# Side-chain preferences of a nanobody against ribonuclease P protein component 1

The target is ribonuclease P protein component 1 from Thermoprotei, a subunit of the enzyme that matures the 5′ end of transfer RNA. The site considered here consists mainly of β-strands and adjoining loops, with nonpolar side chains lying beside charged ones.

Target sequence: MRRGSDNIYHHILIGLETEIISSTDPSLENIKGIVVDETARTLKIYSPDDNKIRIVSKIGTVFKFKIPETMEEIIVMGDRLLGRPGQRIKKVIRI

The binder is a nanobody (VHH) of 125 residues, with the starting sequence: EVQLVESGGGLVQPGGSLRLSCAASGFIIEYVAVSWVRQAPGKGLEWIGRIRIGGIIDYNPSLKSLVTISRDNSKNTLYLQMNSLRAEDTATYYCAKASPGSQTGPPSLSNLDYWGQGTTVTVSS

Numbering is sequential along each chain and follows no antibody convention. All structures and outcomes here are computed, and none is measured. Each variant is built on, and compared with, the best design so far, called the reference.

## CDR3 and the neighbouring CDR1 surface

The first substitution, p.Ser99Gly in CDR3, makes the modelled interaction stronger and is carried forward. The starting design has no reliable placement on the target, whereas this variant does, yet Gly99 makes no consistent contact. The contacts at this position therefore do not explain the gain, although glycine may permit a loop conformation that serine disfavours.

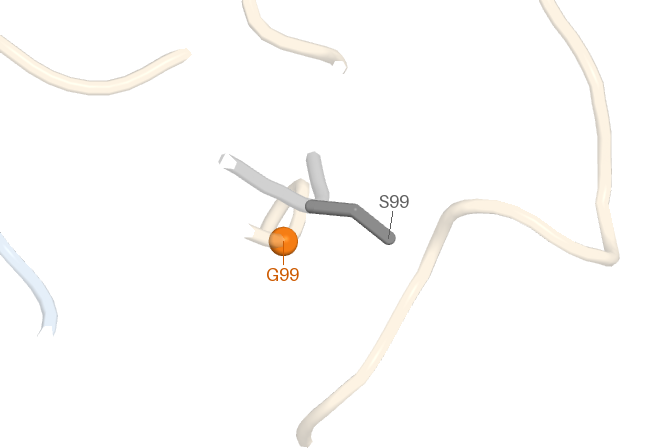
The site of p.Ser99Gly has no target residue near enough to draw; close-ups show old side chains in gray, new ones in orange and target residues in blue. Each close-up shows one of several predicted models, with close polar atoms joined by dashes; the discussion ignores those that don't recur across predictions.

Further along CDR3, p.Gly105Ile weakens the modelled interaction. Gly105 only grazes target Met71, and with isoleucine the binder can no longer be placed with confidence. A bulky, branched residue may crowd the loop or restrict its backbone.

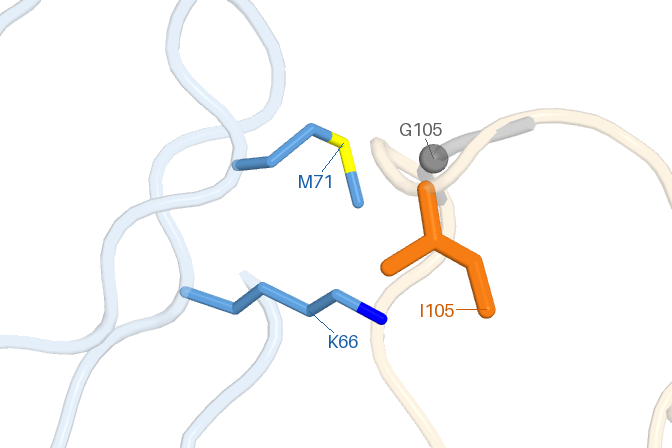
The p.Gly105Ile variant is laid onto the reference pose, beside target Lys66 and Met71.

With p.Tyr31Phe in CDR1, the modelled interaction is essentially unchanged, and the reference keeps tyrosine. Both rings rest against target Val36 and Tyr46, suggesting that the hydroxyl contributes little.

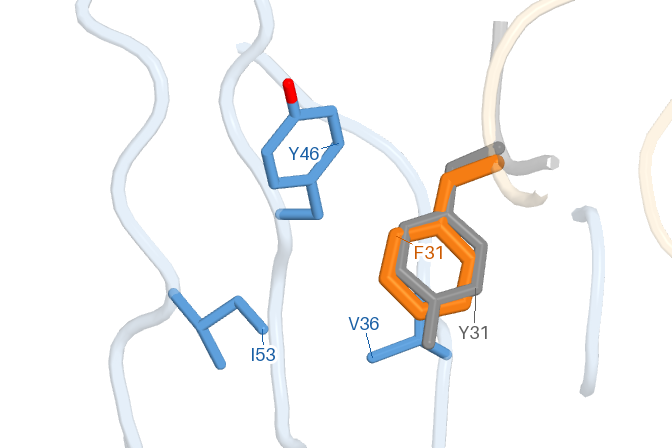
The substitution p.Tyr31Phe is shown with target Val36, Tyr46 and Ile53.

The CDR3 pair p.Gln103Asn/p.Thr104Tyr gives a weaker modelled interaction. In the reference, both positions hydrogen-bond through their backbones to target Glu17, while Gln103 lies against target Glu17 and Ile34, and Thr104 against target Pro68. The variant has no dependable pose, and this comparison alone cannot assign the loss to either substitution.

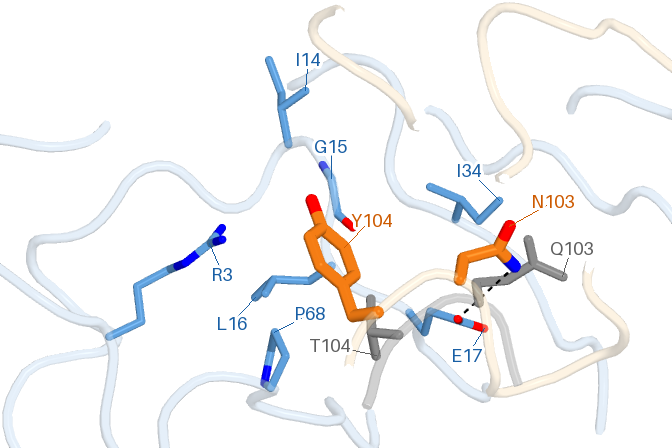
The pair p.Gln103Asn/p.Thr104Tyr appears among target residues including Gly15, Glu17, Ile34 and Pro68.

When CDR1 and CDR3 change together in p.Val32Ser/p.Gly105Arg, the modelled interaction becomes far weaker. Val32 had nestled against target Tyr46 and Pro48, and Gly105 had skimmed target Met71, but no convincing arrangement remains. The lost nonpolar contact, the replacement of glycine by a long charged residue, or both could be responsible.

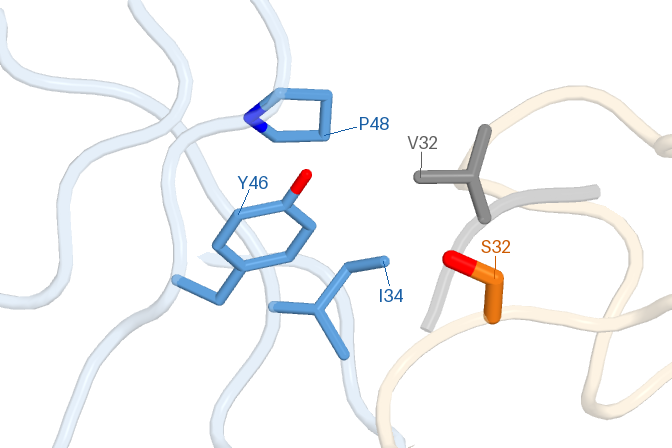
The p.Val32Ser half of the pair is shown with target Ile34, Tyr46 and Pro48.

On its own, p.Thr104Tyr leaves the modelled interaction about as strong as before and is not retained. Tyrosine keeps the contact with target Pro68 and leans on target Gly15 and Glu17, exchanging the backbone hydrogen bond to Glu17 for a bond to the Gly15 backbone. The earlier paired loss thus seems to involve Asn103 in this background, either alone or in combination with Tyr104.

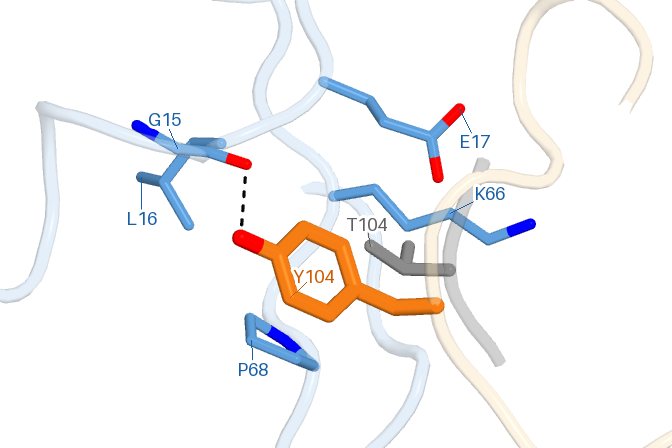
Target Gly15, Leu16, Glu17, Lys66 and Pro68 are drawn around p.Thr104Tyr.

## CDR1 against target Tyr46

The modelled interaction gets weaker with p.Ile28Glu. Ile28 lies against target Tyr46 and hydrogen-bonds to it through the binder backbone, whereas the glutamate variant cannot be positioned reliably. Glutamate could in principle make the same backbone bond, so the likelier cause is a carboxylate replacing hydrocarbon beside an aromatic ring.

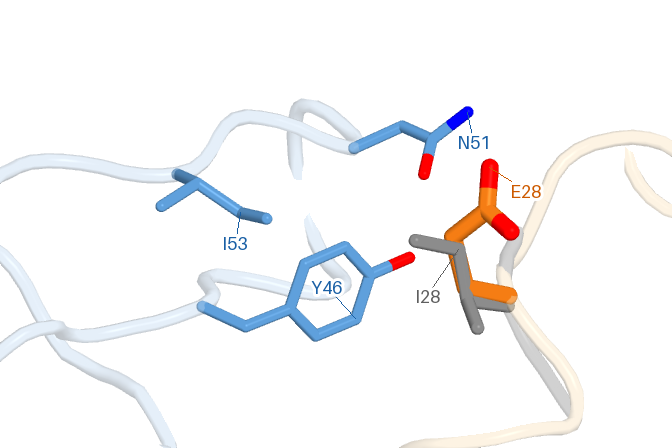
The substitution p.Ile28Glu is shown with target Tyr46, Asn51 and Ile53.

Enlarging a nearby ring through p.Tyr31Trp makes no appreciable difference to the modelled interaction, so tyrosine stays. Tryptophan still covers target Val36 and Tyr46 and also reaches target Ile53, but binder Gln103 loses its contact with target Ile34. The gain and loss may offset each other.

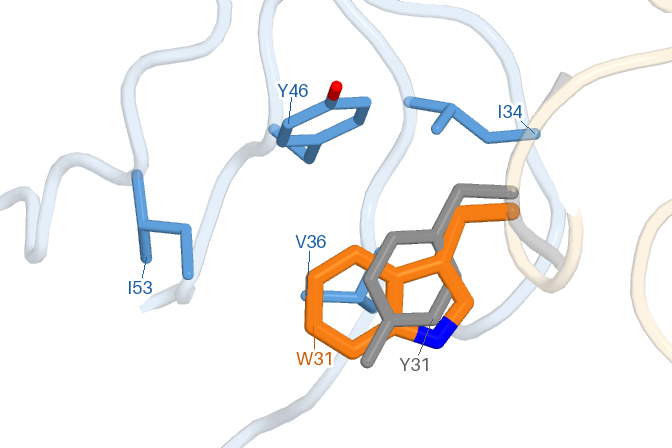
Target Ile34, Val36, Tyr46 and Ile53 accompany p.Tyr31Trp.

At the same position, p.Tyr31Asn makes the modelled interaction much weaker. No trustworthy pose remains once the ring against target Val36 and Tyr46 is gone. A short polar amide is probably a poor cover for a patch that accepts tyrosine, phenylalanine and tryptophan alike.

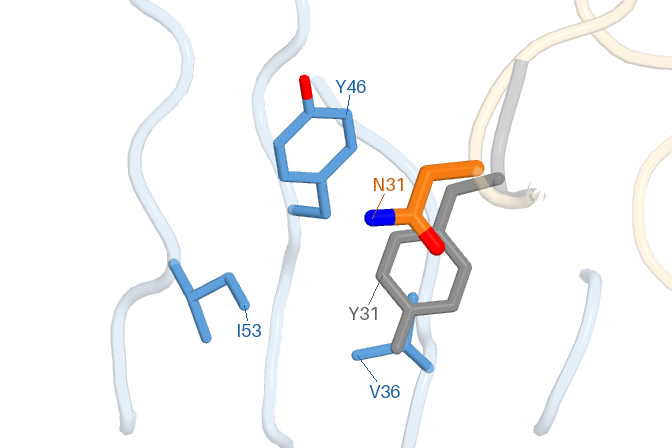
The p.Tyr31Asn variant is superimposed on the reference pose, near target Val36, Tyr46 and Ile53.

## CDR2 and CDR3 around target Gly15 and Glu17

The modelled interaction holds roughly steady with p.Thr104Glu, which is not carried forward. Glutamate forms a salt bridge with target Arg3 and touches target Gly15 and Pro68, but lacks threonine's backbone bond to target Glu17. An exposed salt bridge often yields little net benefit, because both charges must give up some hydration, and that may apply here.

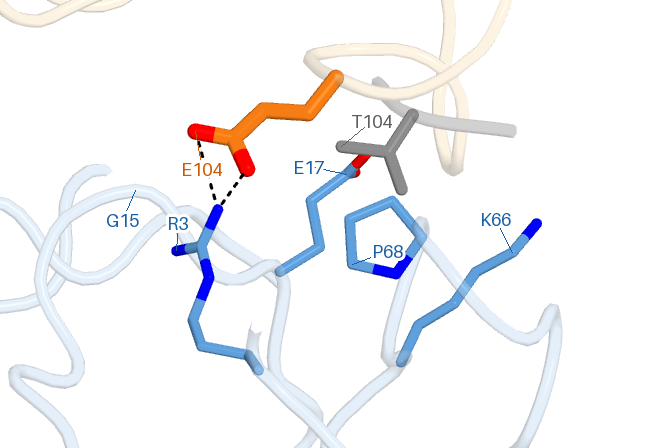
The substitution p.Thr104Glu is shown with target Arg3, Gly15, Glu17, Lys66 and Pro68.

In CDR2, p.Ile53Tyr produces a modelled interaction of similar strength, and the reference stands. Binder Ile53 contacts target Gly15, Ile34 and Val36. Tyrosine keeps these, extends to target Ile14 and hydrogen-bonds to the Val36 backbone, while binder Val32 loses contact with target Tyr46.

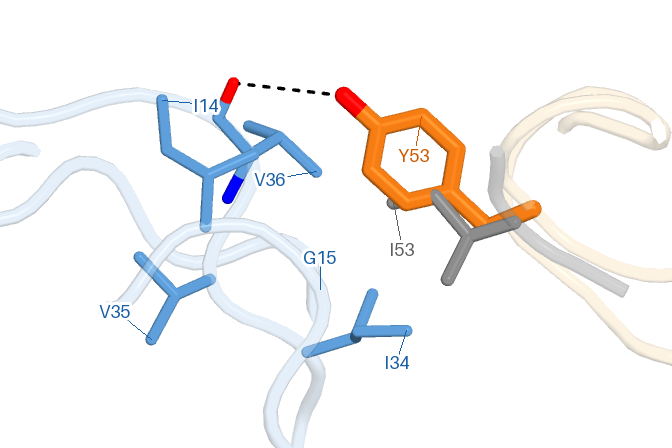
Target Ile14, Gly15, Ile34, Val35 and Val36 are drawn around p.Ile53Tyr.

The related p.Ile53Phe strengthens the modelled interaction and becomes the reference. Phenylalanine also adds target Ile14 to the isoleucine contacts, although binder Gln103 parts from target Ile34. A ring appears to suit this nonpolar surface. Tyrosine may forfeit that advantage through the cost of burying its hydroxyl, or through the disturbance at binder Val32.

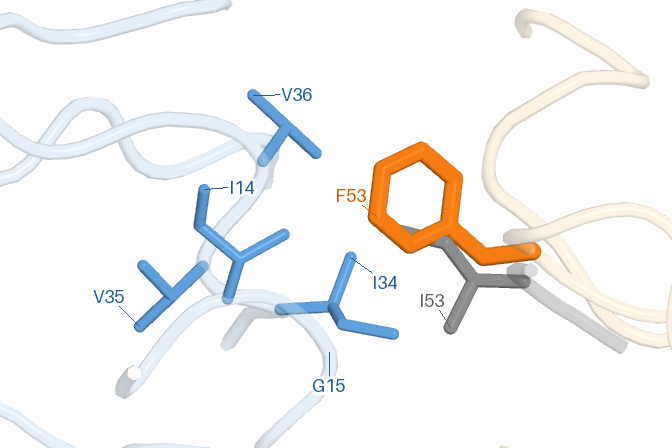
The substitution p.Ile53Phe is shown with target Ile14, Gly15, Ile34, Val35 and Val36.

With p.Pro100His in CDR3, the modelled interaction gets stronger, and histidine is carried forward. Proline touches target Asp49, whereas histidine lies against target Lys32 and hydrogen-bonds to target Glu17. Elsewhere, binder Gln103 regains target Ile34 as binder Phe53 loses it, and binder Thr104 gives up its hydrogen bonding to Glu17. A larger, flat side chain reaching the strands plausibly outweighs these losses, and release from proline's backbone constraint may also help.

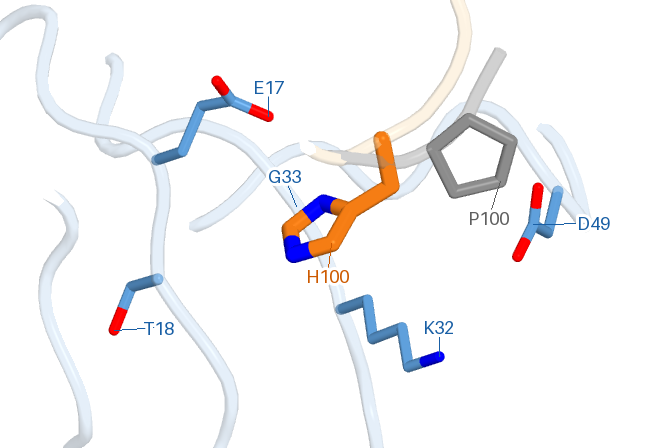
Target Glu17, Thr18, Lys32, Gly33 and Asp49 accompany p.Pro100His.

## The centre and edge of the CDR1 contact

Introducing p.Tyr31Met weakens the modelled interaction. Methionine retains target Val36 and Tyr46 and adds target Ile53, while binder Phe53 recovers target Ile34. However, binder His100 and the backbone of binder Ser102 lose their hydrogen bonds to target Glu17. A flexible chain may seat the binder less well than a rigid ring, with effects extending to CDR3.

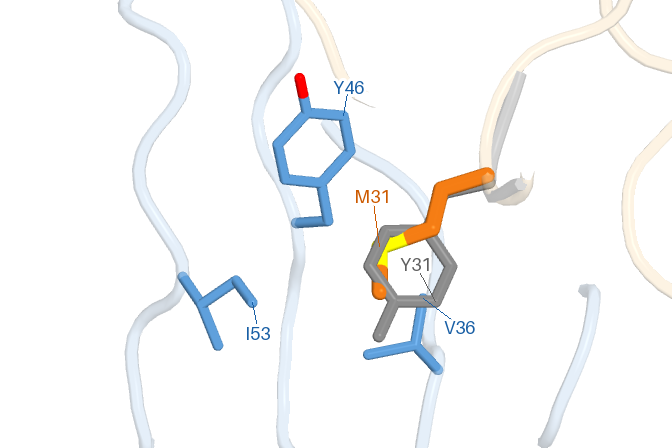
The substitution p.Tyr31Met is shown with target Val36, Tyr46 and Ile53.

For p.Tyr31Ala/p.Thr104Asn, the modelled interaction is weaker. Alanine still touches target Tyr46 but falls short of target Val36. Asn104 keeps the contact with target Pro68 and bonds to the backbone of target Gly15, while binder His100 loses its bond to target Glu17. The missing ring is a plausible cause, given the earlier tolerance at position 104, but neither substitution is isolated.

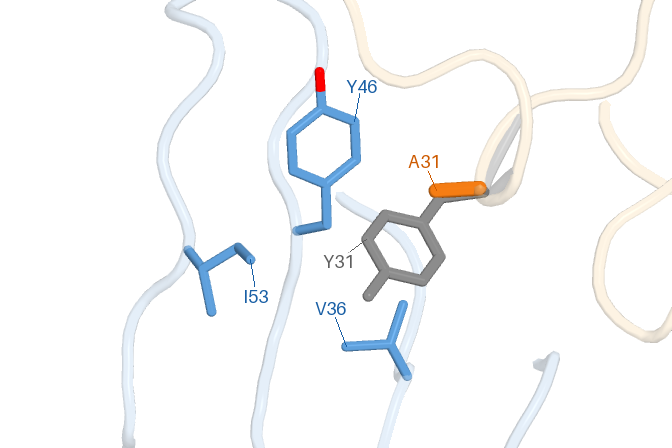
The p.Tyr31Ala half of the pair appears beside target Val36, Tyr46 and Ile53.

At the start of CDR1, p.Gly26Asn has little effect on the modelled interaction, and glycine remains. Either residue merely brushes target Pro48 and Asn51, consistent with a peripheral position.

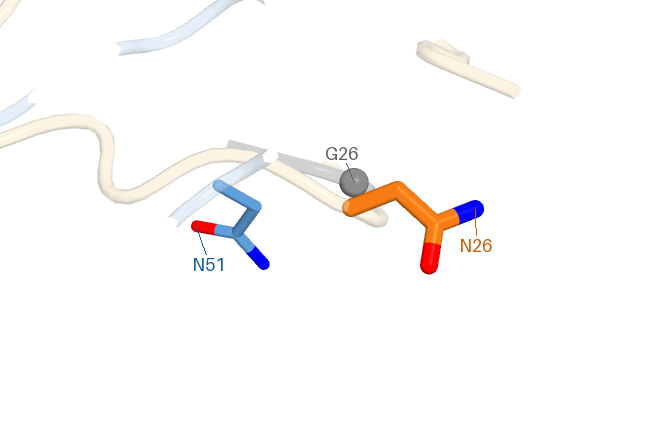
Target Asn51 is drawn beside p.Gly26Asn.

The substitution p.Tyr31Ser greatly weakens the modelled interaction. The ring's contacts with target Val36 and Tyr46 give way to an uncertain placement of the whole binder. As with asparagine, a small polar side chain seems ill suited to this patch.

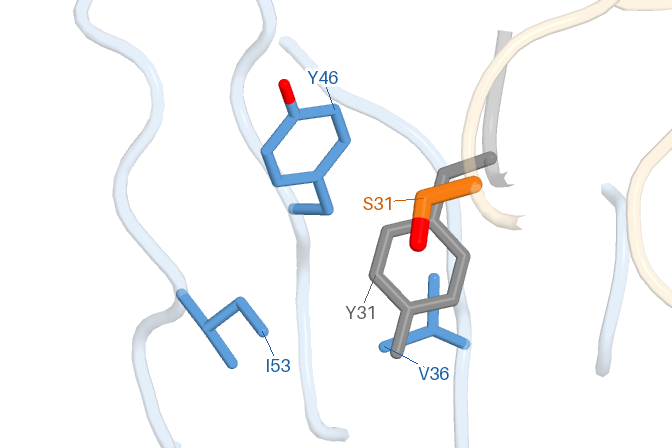
The substitution p.Tyr31Ser is shown with target Val36, Tyr46 and Ile53.

## The Glu17 strand and Pro48 loop of the target

Combining p.His100Phe/p.Gln103Asn yields a stronger modelled interaction, and both substitutions enter the reference. Phenylalanine cannot make histidine's hydrogen bond, but it spreads across target Glu17, Thr18, Lys32 and Gly33. Asn103 preserves glutamine's backbone bond to Glu17 and its packing against target Glu17 and Ile34, and adds a further hydrogen bond to Glu17. Binder Thr104 also bonds to that glutamate again.

One reading is that the ring supplies packing while its neighbours satisfy the carboxylate, although neither substitution can be credited separately. Asn103 also belongs to the earlier, unfavourable pair with Tyr104, so its value may depend on the surrounding loop.

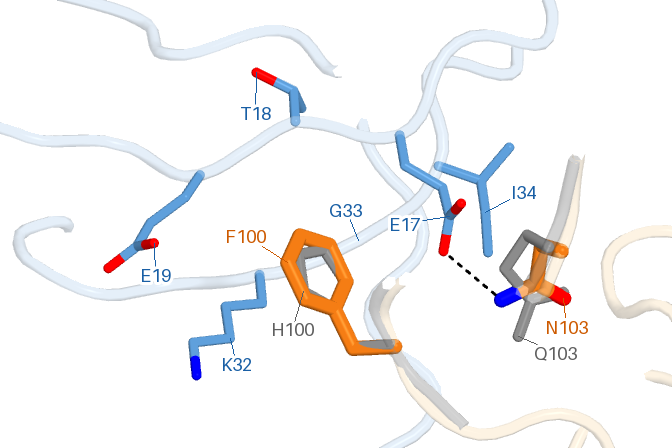
The pair p.His100Phe/p.Gln103Asn is shown with target Glu17, Thr18, Glu19, Lys32, Gly33 and Ile34.

In CDR1, p.Phe27Gln makes the modelled interaction weaker. Phe27 has only glancing contact with target Tyr46 and Asn51. Glutamine rests on target Pro48 and bonds to its backbone, and binder Gly26 gains a backbone bond to target Asn51. These added contacts do not explain the decline; phenylalanine may instead support the shape of CDR1 from within.

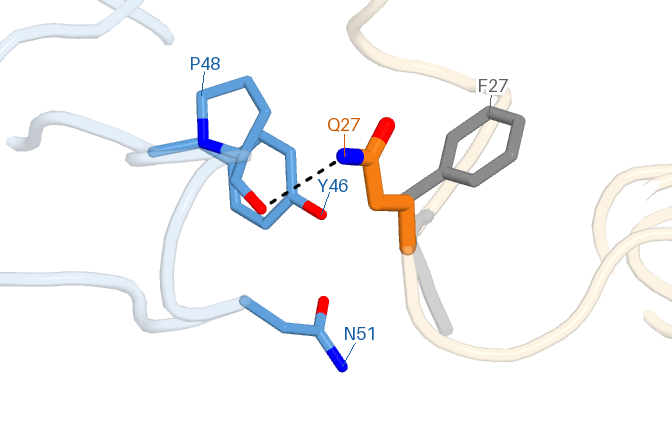
Target Tyr46, Pro48 and Asn51 accompany p.Phe27Gln.

## The interface as a whole

The best design overall carries p.Ile53Phe/p.Ser99Gly/p.Pro100Phe/p.Gln103Asn relative to the start. Its modelled interaction is far stronger than that of the starting design, and its interface is predicted with moderate confidence.

Final sequence: EVQLVESGGGLVQPGGSLRLSCAASGFIIEYVAVSWVRQAPGKGLEWIGRIRFGGIIDYNPSLKSLVTISRDNSKNTLYLQMNSLRAEDTATYYCAKAGFGSNTGPPSLSNLDYWGQGTTVTVSS

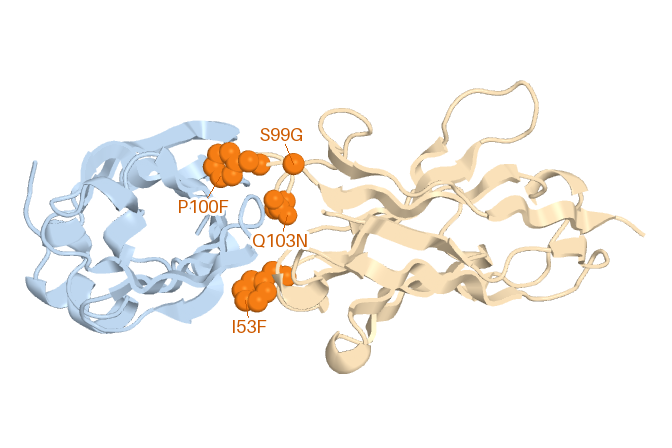
The final complex shows the target in pale blue and the binder in pale orange, with side chains that differ from the start as orange spheres.

The predictions favour a binder that covers the target's nonpolar surfaces while surrounding target Glu17 with hydrogen bonds. In CDR1, hydrophobic Ile28 and Val32 and an aromatic residue at position 31 gather around target Tyr46, with tyrosine, phenylalanine and tryptophan serving about equally. In CDR2, phenylalanine at position 53 is preferred to isoleucine or tyrosine against target Ile14, Gly15 and Val36.

In CDR3, the favoured arrangement has glycine at positions 99 and 105, and Phe100 together with Asn103. The backbones of binder Gly101, Ser102 and Asn103 bond to target Glu17, with Gly101 also engaging target Lys66 and binder Pro106 resting on target Met71. Binder positions 26 and 104 tolerate the single substitutions tried, without benefit.

The predictions argue against small polar residues or methionine at binder position 31, a carboxylate at 28, bulk at 105 and glutamine in place of Phe27. They also caution against choosing a substitution simply because it adds a hydrogen bond or salt bridge, since several such additions leave the modelled interaction no stronger.